User: The target is a carrier domain-containing protein, and the binder is a nanobody.

Target sequence: MTTALAGTAEFRTLLEEELGLYLEEEDLDRPLDDFPDWDSVLLLRLVTVVERVVGRRIPVADLLEVRTFRQMHQVVTEP

Starting nanobody: QVQLQESGGGLVQPGGSLRLSCAASGFTFSNHNMYWVRQAPEKGLEWVSTIYAEDSETYYKDSVKGRFTVSRDNAKNTLYLQMNSLKPEDAAQYYCATLIEDEGSTLYRGQGTQVTVSS

The predicted pose of the binder on its target:
């Protein structure tokens, strides 16, 4: 199991490379509603990529309650 | 090449049941996690359920947990969604979906099947 997503910089890189989402560090604290391209399709793509990287399942239900990308990062990096 | 065809939608009364089917072709169905998503008018796509390929473990959106059951039949390349105790808020176009690792993790879905709940 890697720690490839331990920091927010690695998380932003994953969002850019795999999902085409280009976020600055301060964007991580904005409400997800500010990002009209973010939707359930992109969420499913994220889950699939993250599960491959971290080697564990990330339940989609846990991610539906986050309100920012920073909270999303916390969910995908916690055991 | 990848094809997903949903069926089984219709009109039901609140509290009713429907069973949706999704016929899959053009990929190795047994190797792919499958999803149900839905879209109501003026809303974006909403995740409903996941069933994993490896062990058929299932996960549900909280609002459908206990009412919906996802299953798969790998021998028939078919995904199912049993929907019980339907509510008006469940009315939507339902899609089965999967992610294929080709040139960027493309999400494939069918044309969907309409579920309408009205008294």
């Amino acid at each position: 199991m890697t720690t490839a997503l331990a920091g927010t910089a690695e998380f932003r890189t994953l969002l850019e490379e795999e999902l085409g989402l280009y976020l600055e560090e301060e964007d991580l604290d904005r409400p997800l509603d500010d990002f009209p391209d973010w939707d359930s399709v992109l969420l499913l793509r994220l889950v699939t990529v993250v599960e491959r990287v971290v080697g564990r399942r990330i339940p989609v239900a846990d991610l539906l309650e986050v309100r920012t990308f920073r909270q999303m990062h916390q969910v995908v990096t916690e055991p | 090449q990848v094809q997903l065809q949903e069926s089984g939608g219709g009109l039901v009364q609140p509290g009713g049941s429907l069973r949706l089917s999704c016929a899959a072709s053009g990929f190795t169905f047994s190797n792919h996690n499958m999803y149900w998503v839905r879209q109501a008018p003026e809303k974006g796509l909403e995740w409903v359920s996941t069933i994993y390929a490896e062990d058929s473990e299932t996960y549900y959106k909280d609002s459908v947990k206990g009412r919906f059951t996802v299953s798969r039949d790998n021998a028939k390349n078919t995904l199912y969604l049993q929907m019980n105790s339907l509510k008006p808020e469940d009315a939507a176009q339902y899609y089965c979906a999967t992610l294929i690792e080709d040139e960027g993790s493309t999400l494939y879905r069918g044309q969907g099947t309409q579920v309408t709940v009205s008294s």

Where does the nanobody sit?

Advisor: It covers a mostly helical surface where the target's nonpolar V41, L44, V60 and L64 lie alongside its charged R45, E51, R52 and R57. All three CDR loops and part of the framework make contact. Every structure and binding effect here is computed, not measured. Numbering runs sequentially along each chain rather than by an antibody scheme.

User: What does swapping L to F at position 107 of the nanobody do?

Advisor: L107, in CDR3, rests against target V41. The variant outperforms the start in silico and becomes the incumbent, the design on which further swaps are made. F107 still touches V41, while binder W47 loses target A61. The larger ring probably covers this nonpolar spot better.

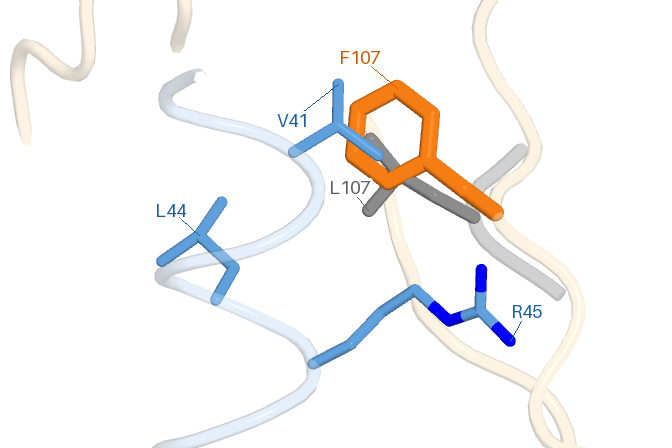
L to F at position 107 beside target V41, L44 and R45, with the old side chain gray, the new one orange and target residues blue. Only one of the repeated predictions is pictured each time, with dashes for its possible hydrogen bonds; the text follows the consensus of the predictions, so the two can differ.

User: What about Y to A at position 35 with D to E at position 55?

Advisor: Y35 in CDR1 touches target L44, and D55 in CDR2 forms a salt bridge with target R57, a loop residue. Predicted affinity is far lower. No reliable pose emerges, so lost bulk at 35 and a misplaced charge at 55 are only possible causes.

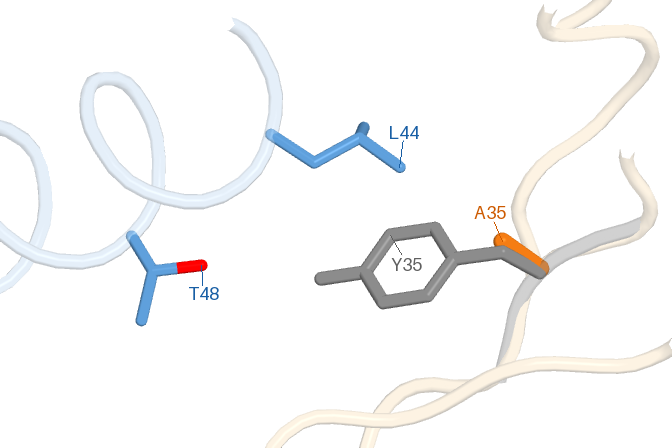
Y to A at position 35, overlaid on the earlier design's pose, with target L44 and T48.

User: And E to W at position 101 with S to V at position 105?

Advisor: Both lie in CDR3, where E101 pairs with target R52 and the backbone of S105 hydrogen-bonds to target R45. This variant outperforms the incumbent by a wide margin in silico, and both swaps carry forward. W101 lies against target T48, V49 and R52, while V105 keeps the backbone bond and touches target R45, T48 and V49. Burying more of the helix likely helps, though neither swap can claim the gain alone.

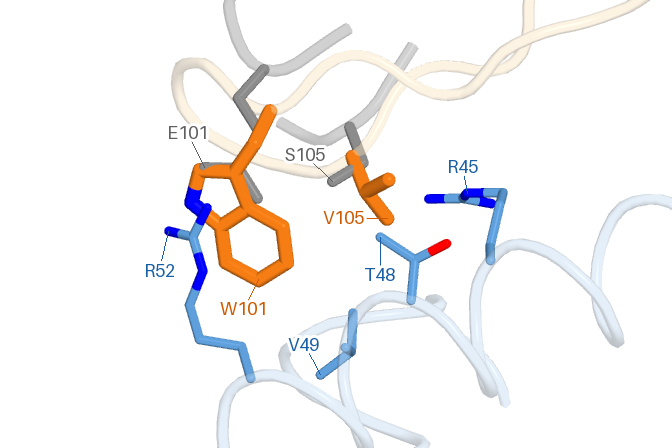
E to W at position 101 and S to V at position 105, with target R45, T48, V49 and R52.

User: How does D to G at position 55 fare with F to L at position 107?

Advisor: D55 pairs with target R57, and F107 covers target V41. The variant underperforms badly in silico. G55 makes no lasting contact, L107 still reaches V41, and a backbone bond to target S40 shifts from binder L45 to W47. Leucine has already ranked below phenylalanine here, and losing the salt bridge plausibly adds to the cost.

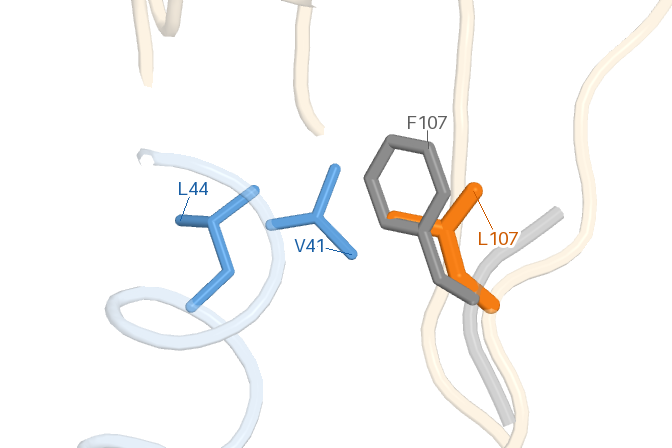
F to L at position 107, with target V41 and L44.

User: What happens with Y to E at position 52 and F to A at position 107?

Advisor: Y52, in CDR2, hydrogen-bonds to target E51 and leans on both E51 and R57; F107 touches target V41. Predicted affinity falls steeply, with no dependable pose. Glutamate might repel E51, and alanine might leave V41 exposed.

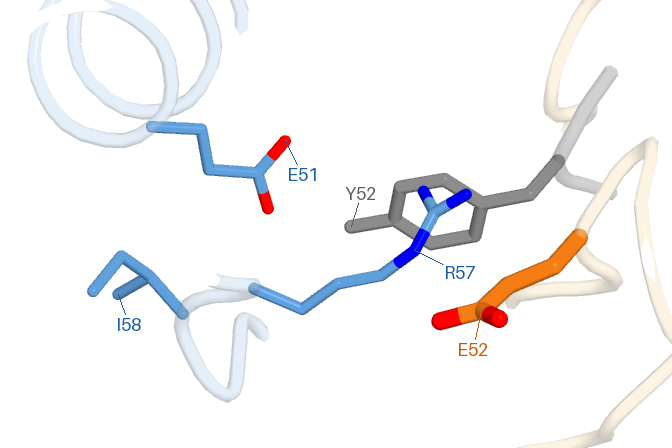
Y to E at position 52, with target E51, R57 and I58.

User: And Y to W at position 52 alone?

Advisor: The tyrosine touches target E51 and R57 and hydrogen-bonds to the former. With tryptophan, predicted affinity is much lower. W52 touches both residues but lacks the hydrogen bond, suggesting that the site needs tyrosine's hydroxyl, its smaller ring, or both.

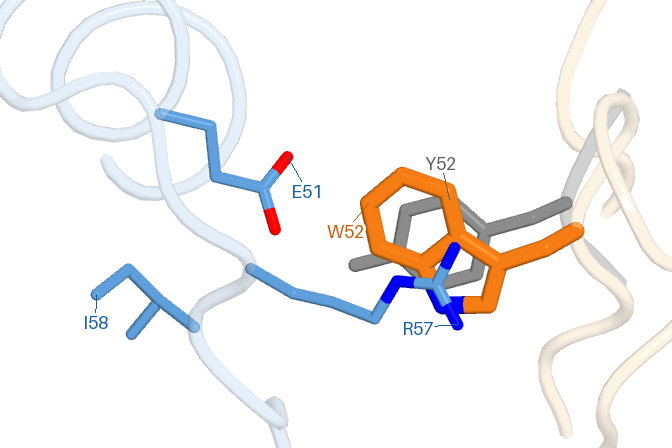
Y to W at position 52, with target E51, R57 and I58.

User: What about Y to Q at position 35 with L to V at position 99?

Advisor: Y35 contacts target L44, and L99 in CDR3 contacts target L44 and R45. Predicted affinity is higher, making this the incumbent. Q35 keeps L44, and V99 reaches target L44, R45 and T48. Elsewhere, binder Y59 gains a hydrogen bond to target R57, W101 reaches target E18 and F107 reaches target L44, while W101 and V105 leave T48. The smaller side chains may let their neighbors settle more snugly.

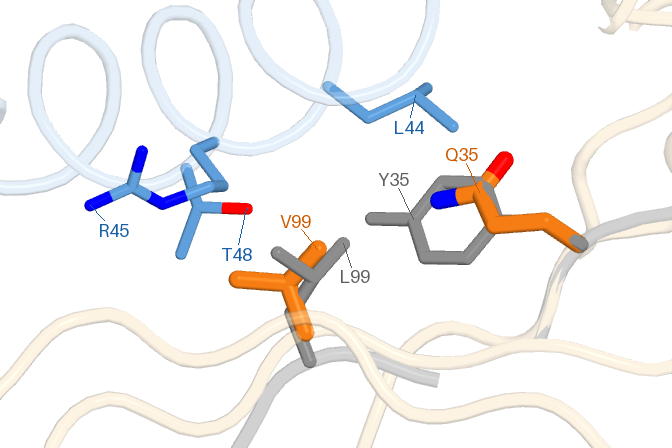
Y to Q at position 35 and L to V at position 99, with target L44, R45 and T48.

User: How about V to E at position 99 with W to F at position 101?

Advisor: V99 sits on target L44, R45 and T48, and W101 on target E18, V49 and R52. The pair underperforms the incumbent in silico. E99 hydrogen-bonds to T48 but loses R45, and F101 trades E18 for T48. One hydrogen bond may not repay the cost of partly burying a charge.

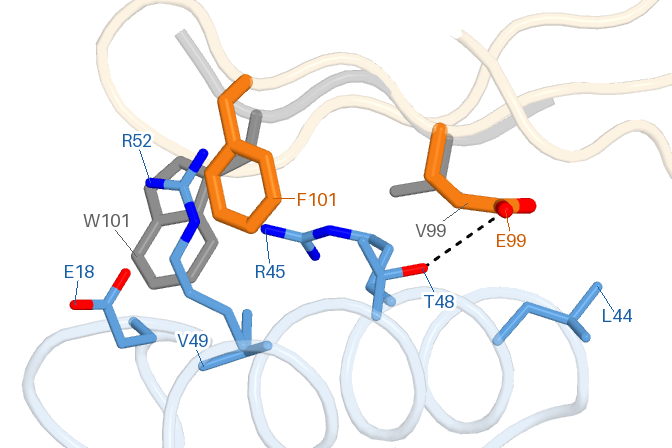
V to E at position 99 and W to F at position 101, with target E18, L44, R45, T48, V49 and R52.

User: What does W to E at position 101 do by itself?

Advisor: W101 spans target E18, V49 and R52. Predicted affinity is essentially unchanged, so the incumbent keeps tryptophan. E101 touches target T48 and forms a salt bridge with R52, but sits near the like-charged E18. The salt bridge may offset the lost packing. This hints that V105 matters in the earlier gain, although the surrounding residues now differ.

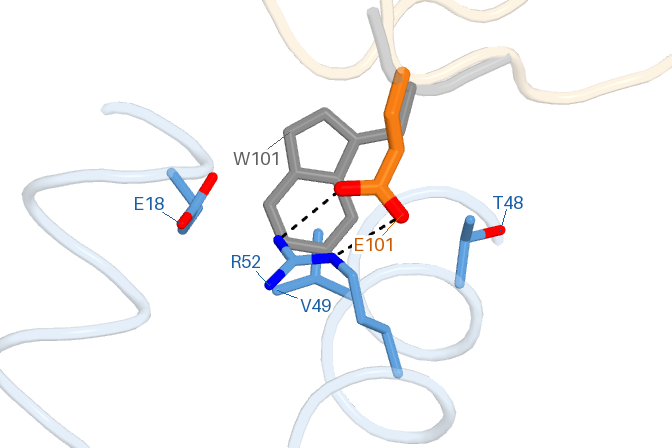
W to E at position 101, with target E18, T48, V49 and R52.

User: And V to Y at position 105 with F to I at position 107?

Advisor: V105 touches target R45 and V49, while F107 now covers target V41, L44 and R45. In silico, the variant underperforms heavily. Y105 keeps the backbone bond to R45, touches target T48 and V49, and hydrogen-bonds to target R52. Neither new side chain rests on R45, however, and binder W101 loses target E18 and V49. Tyrosine may crowd W101 while isoleucine covers less surface.

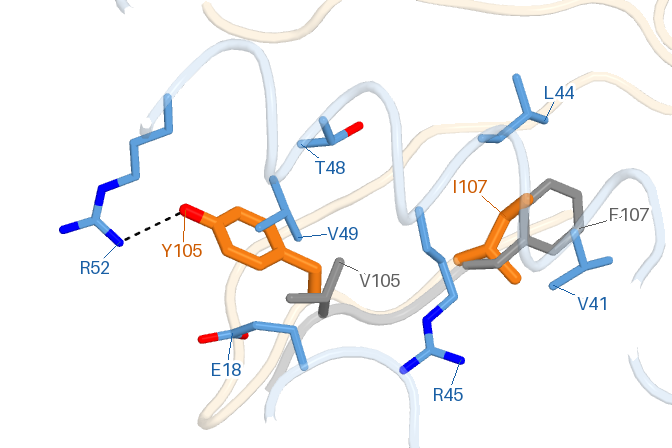
V to Y at position 105 and F to I at position 107, with target E18, V41, L44, R45, T48, V49 and R52.

User: What about Q to D at position 35 with V to D at position 105?

Advisor: Q35 meets target L44, and V105 meets target R45 and V49. Computed affinity is far lower. D35 still touches L44, and D105 forms a salt bridge with target R52 but approaches target E18. Binder W101 loses its hold on E18, V49 and R52. Charge repulsion and acids placed against nonpolar surface probably outweigh the new bridge.

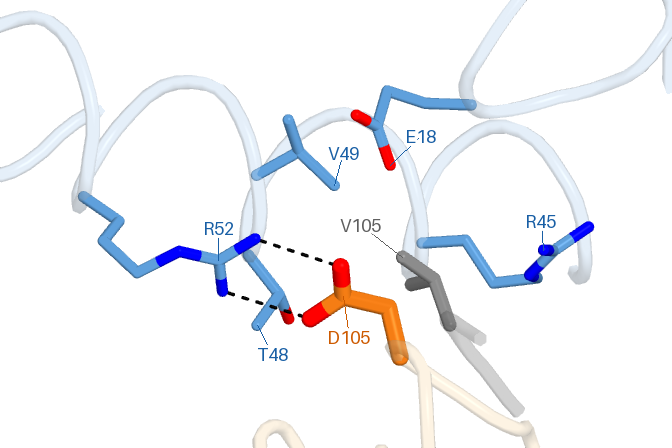
V to D at position 105, with target E18, R45, T48, V49 and R52.

User: How does F to M at position 107 compare?

Advisor: The ring lies across target V41, L44 and R45. Methionine gives lower predicted affinity. It retains only V41, and binder Y59 loses its hydrogen bond to target R57. A flexible chain seems a poor substitute for a broad ring, even though both are nonpolar.

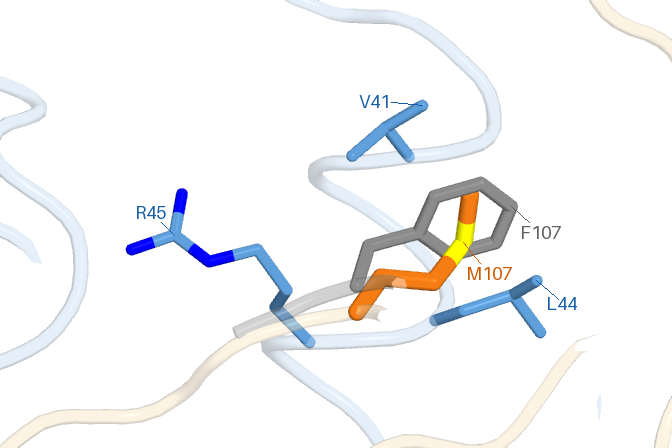
F to M at position 107, with target V41, L44 and R45.

User: And Y to K at position 52 with V to H at position 99?

Advisor: Y52 engages target E51 and R57, and V99 touches target L44, R45 and T48. This variant strongly underperforms in silico, and its placement is too uncertain to read contacts. Lysine could be repelled by R57, and histidine could be too large or polar for valine's space.

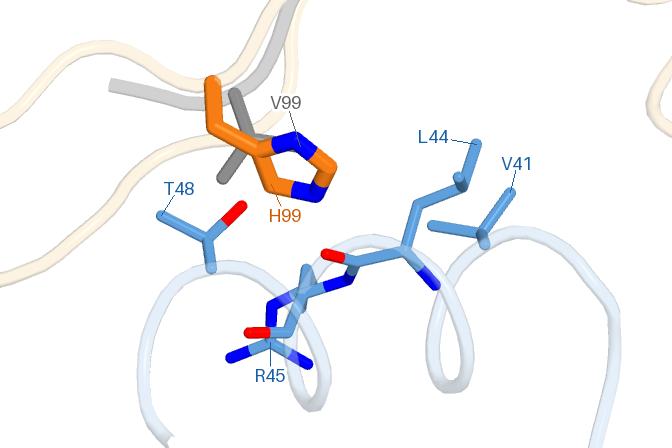
V to H at position 99, overlaid on the earlier design's pose, with target V41, L44, R45 and T48.

User: What happens with V to Y at position 99 and W to E at position 101?

Advisor: V99 contacts target L44, R45 and T48; W101 contacts target E18, V49 and R52. Predicted affinity drops sharply. Y99 keeps valine's partners and hydrogen-bonds to the backbone of target V41, and E101 pairs with R52, but binder V105 stops packing against R45 and V49. Since the swap at 101 is neutral alone, the likelier cause is the bulky tyrosine displacing CDR3.

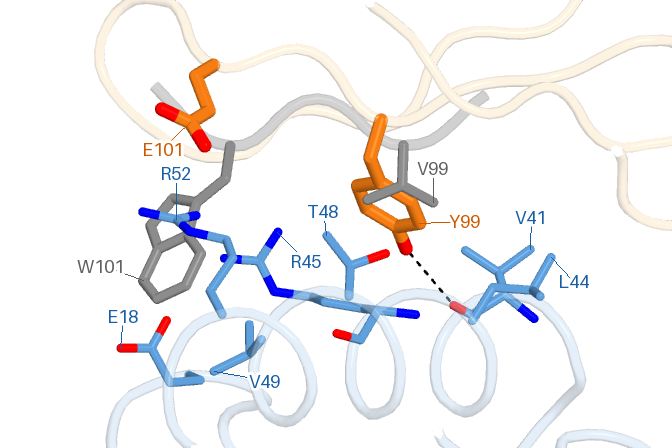
V to Y at position 99 and W to E at position 101, with target E18, V41, L44, R45, T48, V49 and R52.

User: What about E to D at position 57?

Advisor: In the incumbent, binder E57 in CDR2 only grazes target R57. The variant performs about equally in silico and is not carried forward. D57 makes similarly faint contact, which probably explains why shortening the acid matters little.

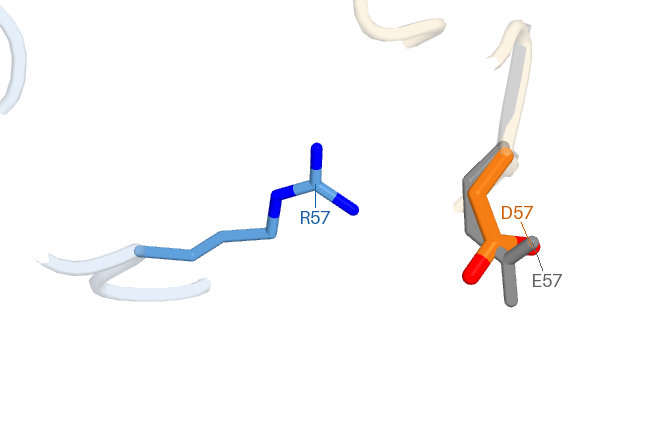
E to D at position 57 of the binder, with target R57.

User: And D to Y at position 55 with F to Y at position 107?

Advisor: D55 bridges to target R57, and F107 covers target V41, L44 and R45. Modelled affinity is much lower, with no trustworthy pose to explain it. Removing the charge at 55 or pushing a hydroxyl into the nonpolar patch could each contribute.

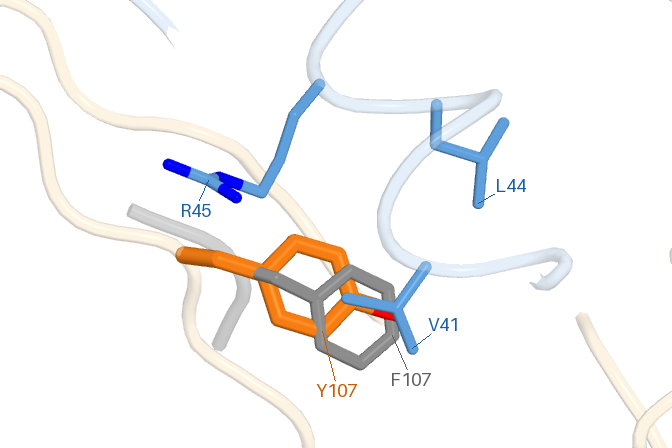
F to Y at position 107, overlaid on the earlier design's pose, with target V41, L44 and R45.

User: How does D to A at position 55 fare with W to S at position 101?

Advisor: D55 pairs with target R57, and W101 rests on target E18, V49 and R52. The combination underperforms in silico. A55 has no stable partner, S101 hydrogen-bonds to R52 through backbone and side chain, and binder Y59 loses target R57 as binder E57 moves against it. Given that position 101 tolerates glutamate, the missing salt bridge is a plausible cause, but it is not isolated.

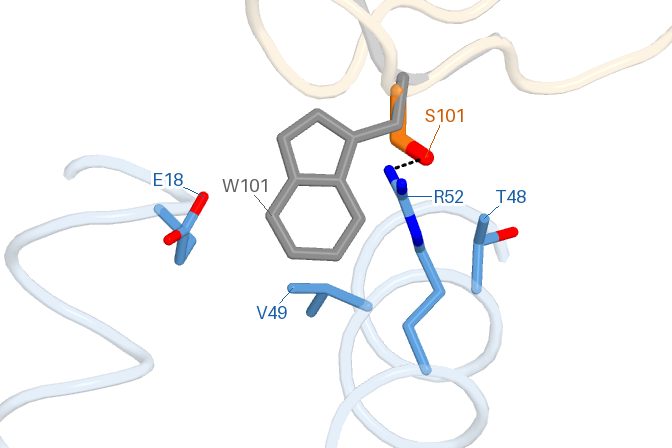
W to S at position 101, with target E18, T48, V49 and R52.

User: What about Y to F at position 52 with F to H at position 107?

Advisor: Y52 hydrogen-bonds to target E51 and touches target R57; F107 spans target V41, L44 and R45. Predicted affinity is far lower, and the complex has no well-defined pose. Phenylalanine lacks the bonding hydroxyl and histidine makes position 107 more polar, so either might be responsible.

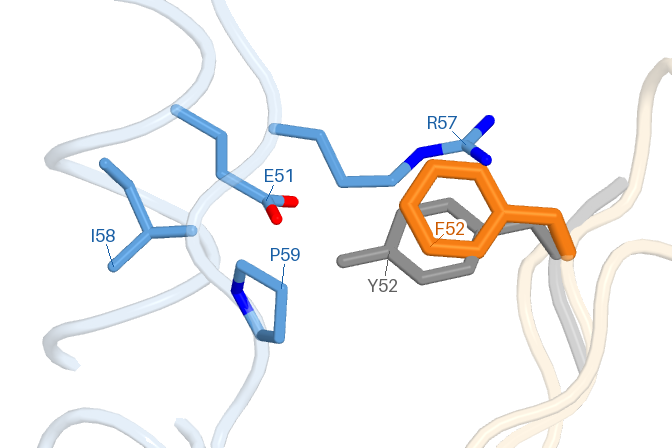
Y to F at position 52, overlaid on the earlier design's pose, with target E51, R57, I58 and P59.

User: Which design ranks highest, and what does this target want from a binder?

Advisor: The incumbent carrying Q35, V99, W101, V105 and F107 ranks highest. Its predicted affinity is far above the start's, and its interface is modelled with confidence.

Its sequence: QVQLQESGGGLVQPGGSLRLSCAASGFTFSNHNMQWVRQAPEKGLEWVSTIYAEDSETYYKDSVKGRFTVSRDNAKNTLYLQMNSLKPEDAAQYYCATVIWDEGVTFYRGQGTQVTVSS

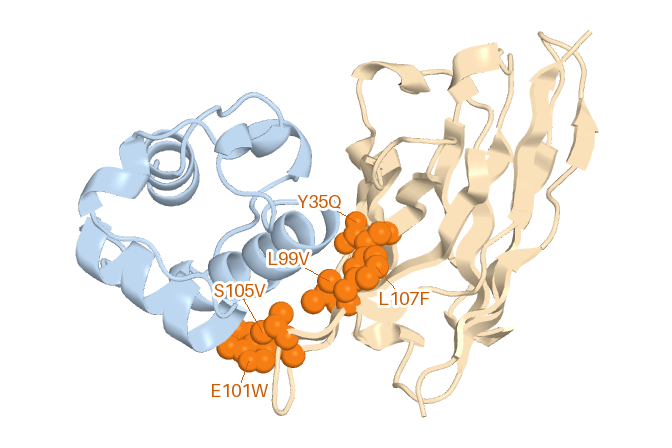
The whole final complex, with the target pale blue, the binder pale orange and side chains that differ from the start as orange spheres.

The predictions favor a largely nonpolar CDR3 face against the target helix from V41 to R52. Phenylalanine suits binder position 107 better than leucine or methionine, and compact valines are favored at 99 and 105, though that evidence comes from paired swaps. Position 101 accepts either tryptophan's packing or glutamate's salt bridge. Glutamine at 35, alongside V99, fits against target L44.

Around target E51 and R57, the predictions favor polar partners: tyrosine at binder position 52 and, less certainly, aspartate at 55, supported by Y59. Either acid serves at binder position 57. In the framework, W47 covers target V60, A61 and L64, and the backbone of L45 bonds to target S40, although no swap tests either.

The models argue against replacing binder Y52 or F107. On the evidence of paired swaps, they also disfavor giving up D55 and putting bulky or acidic side chains at 99 or 105, even when these add a hydrogen bond or salt bridge.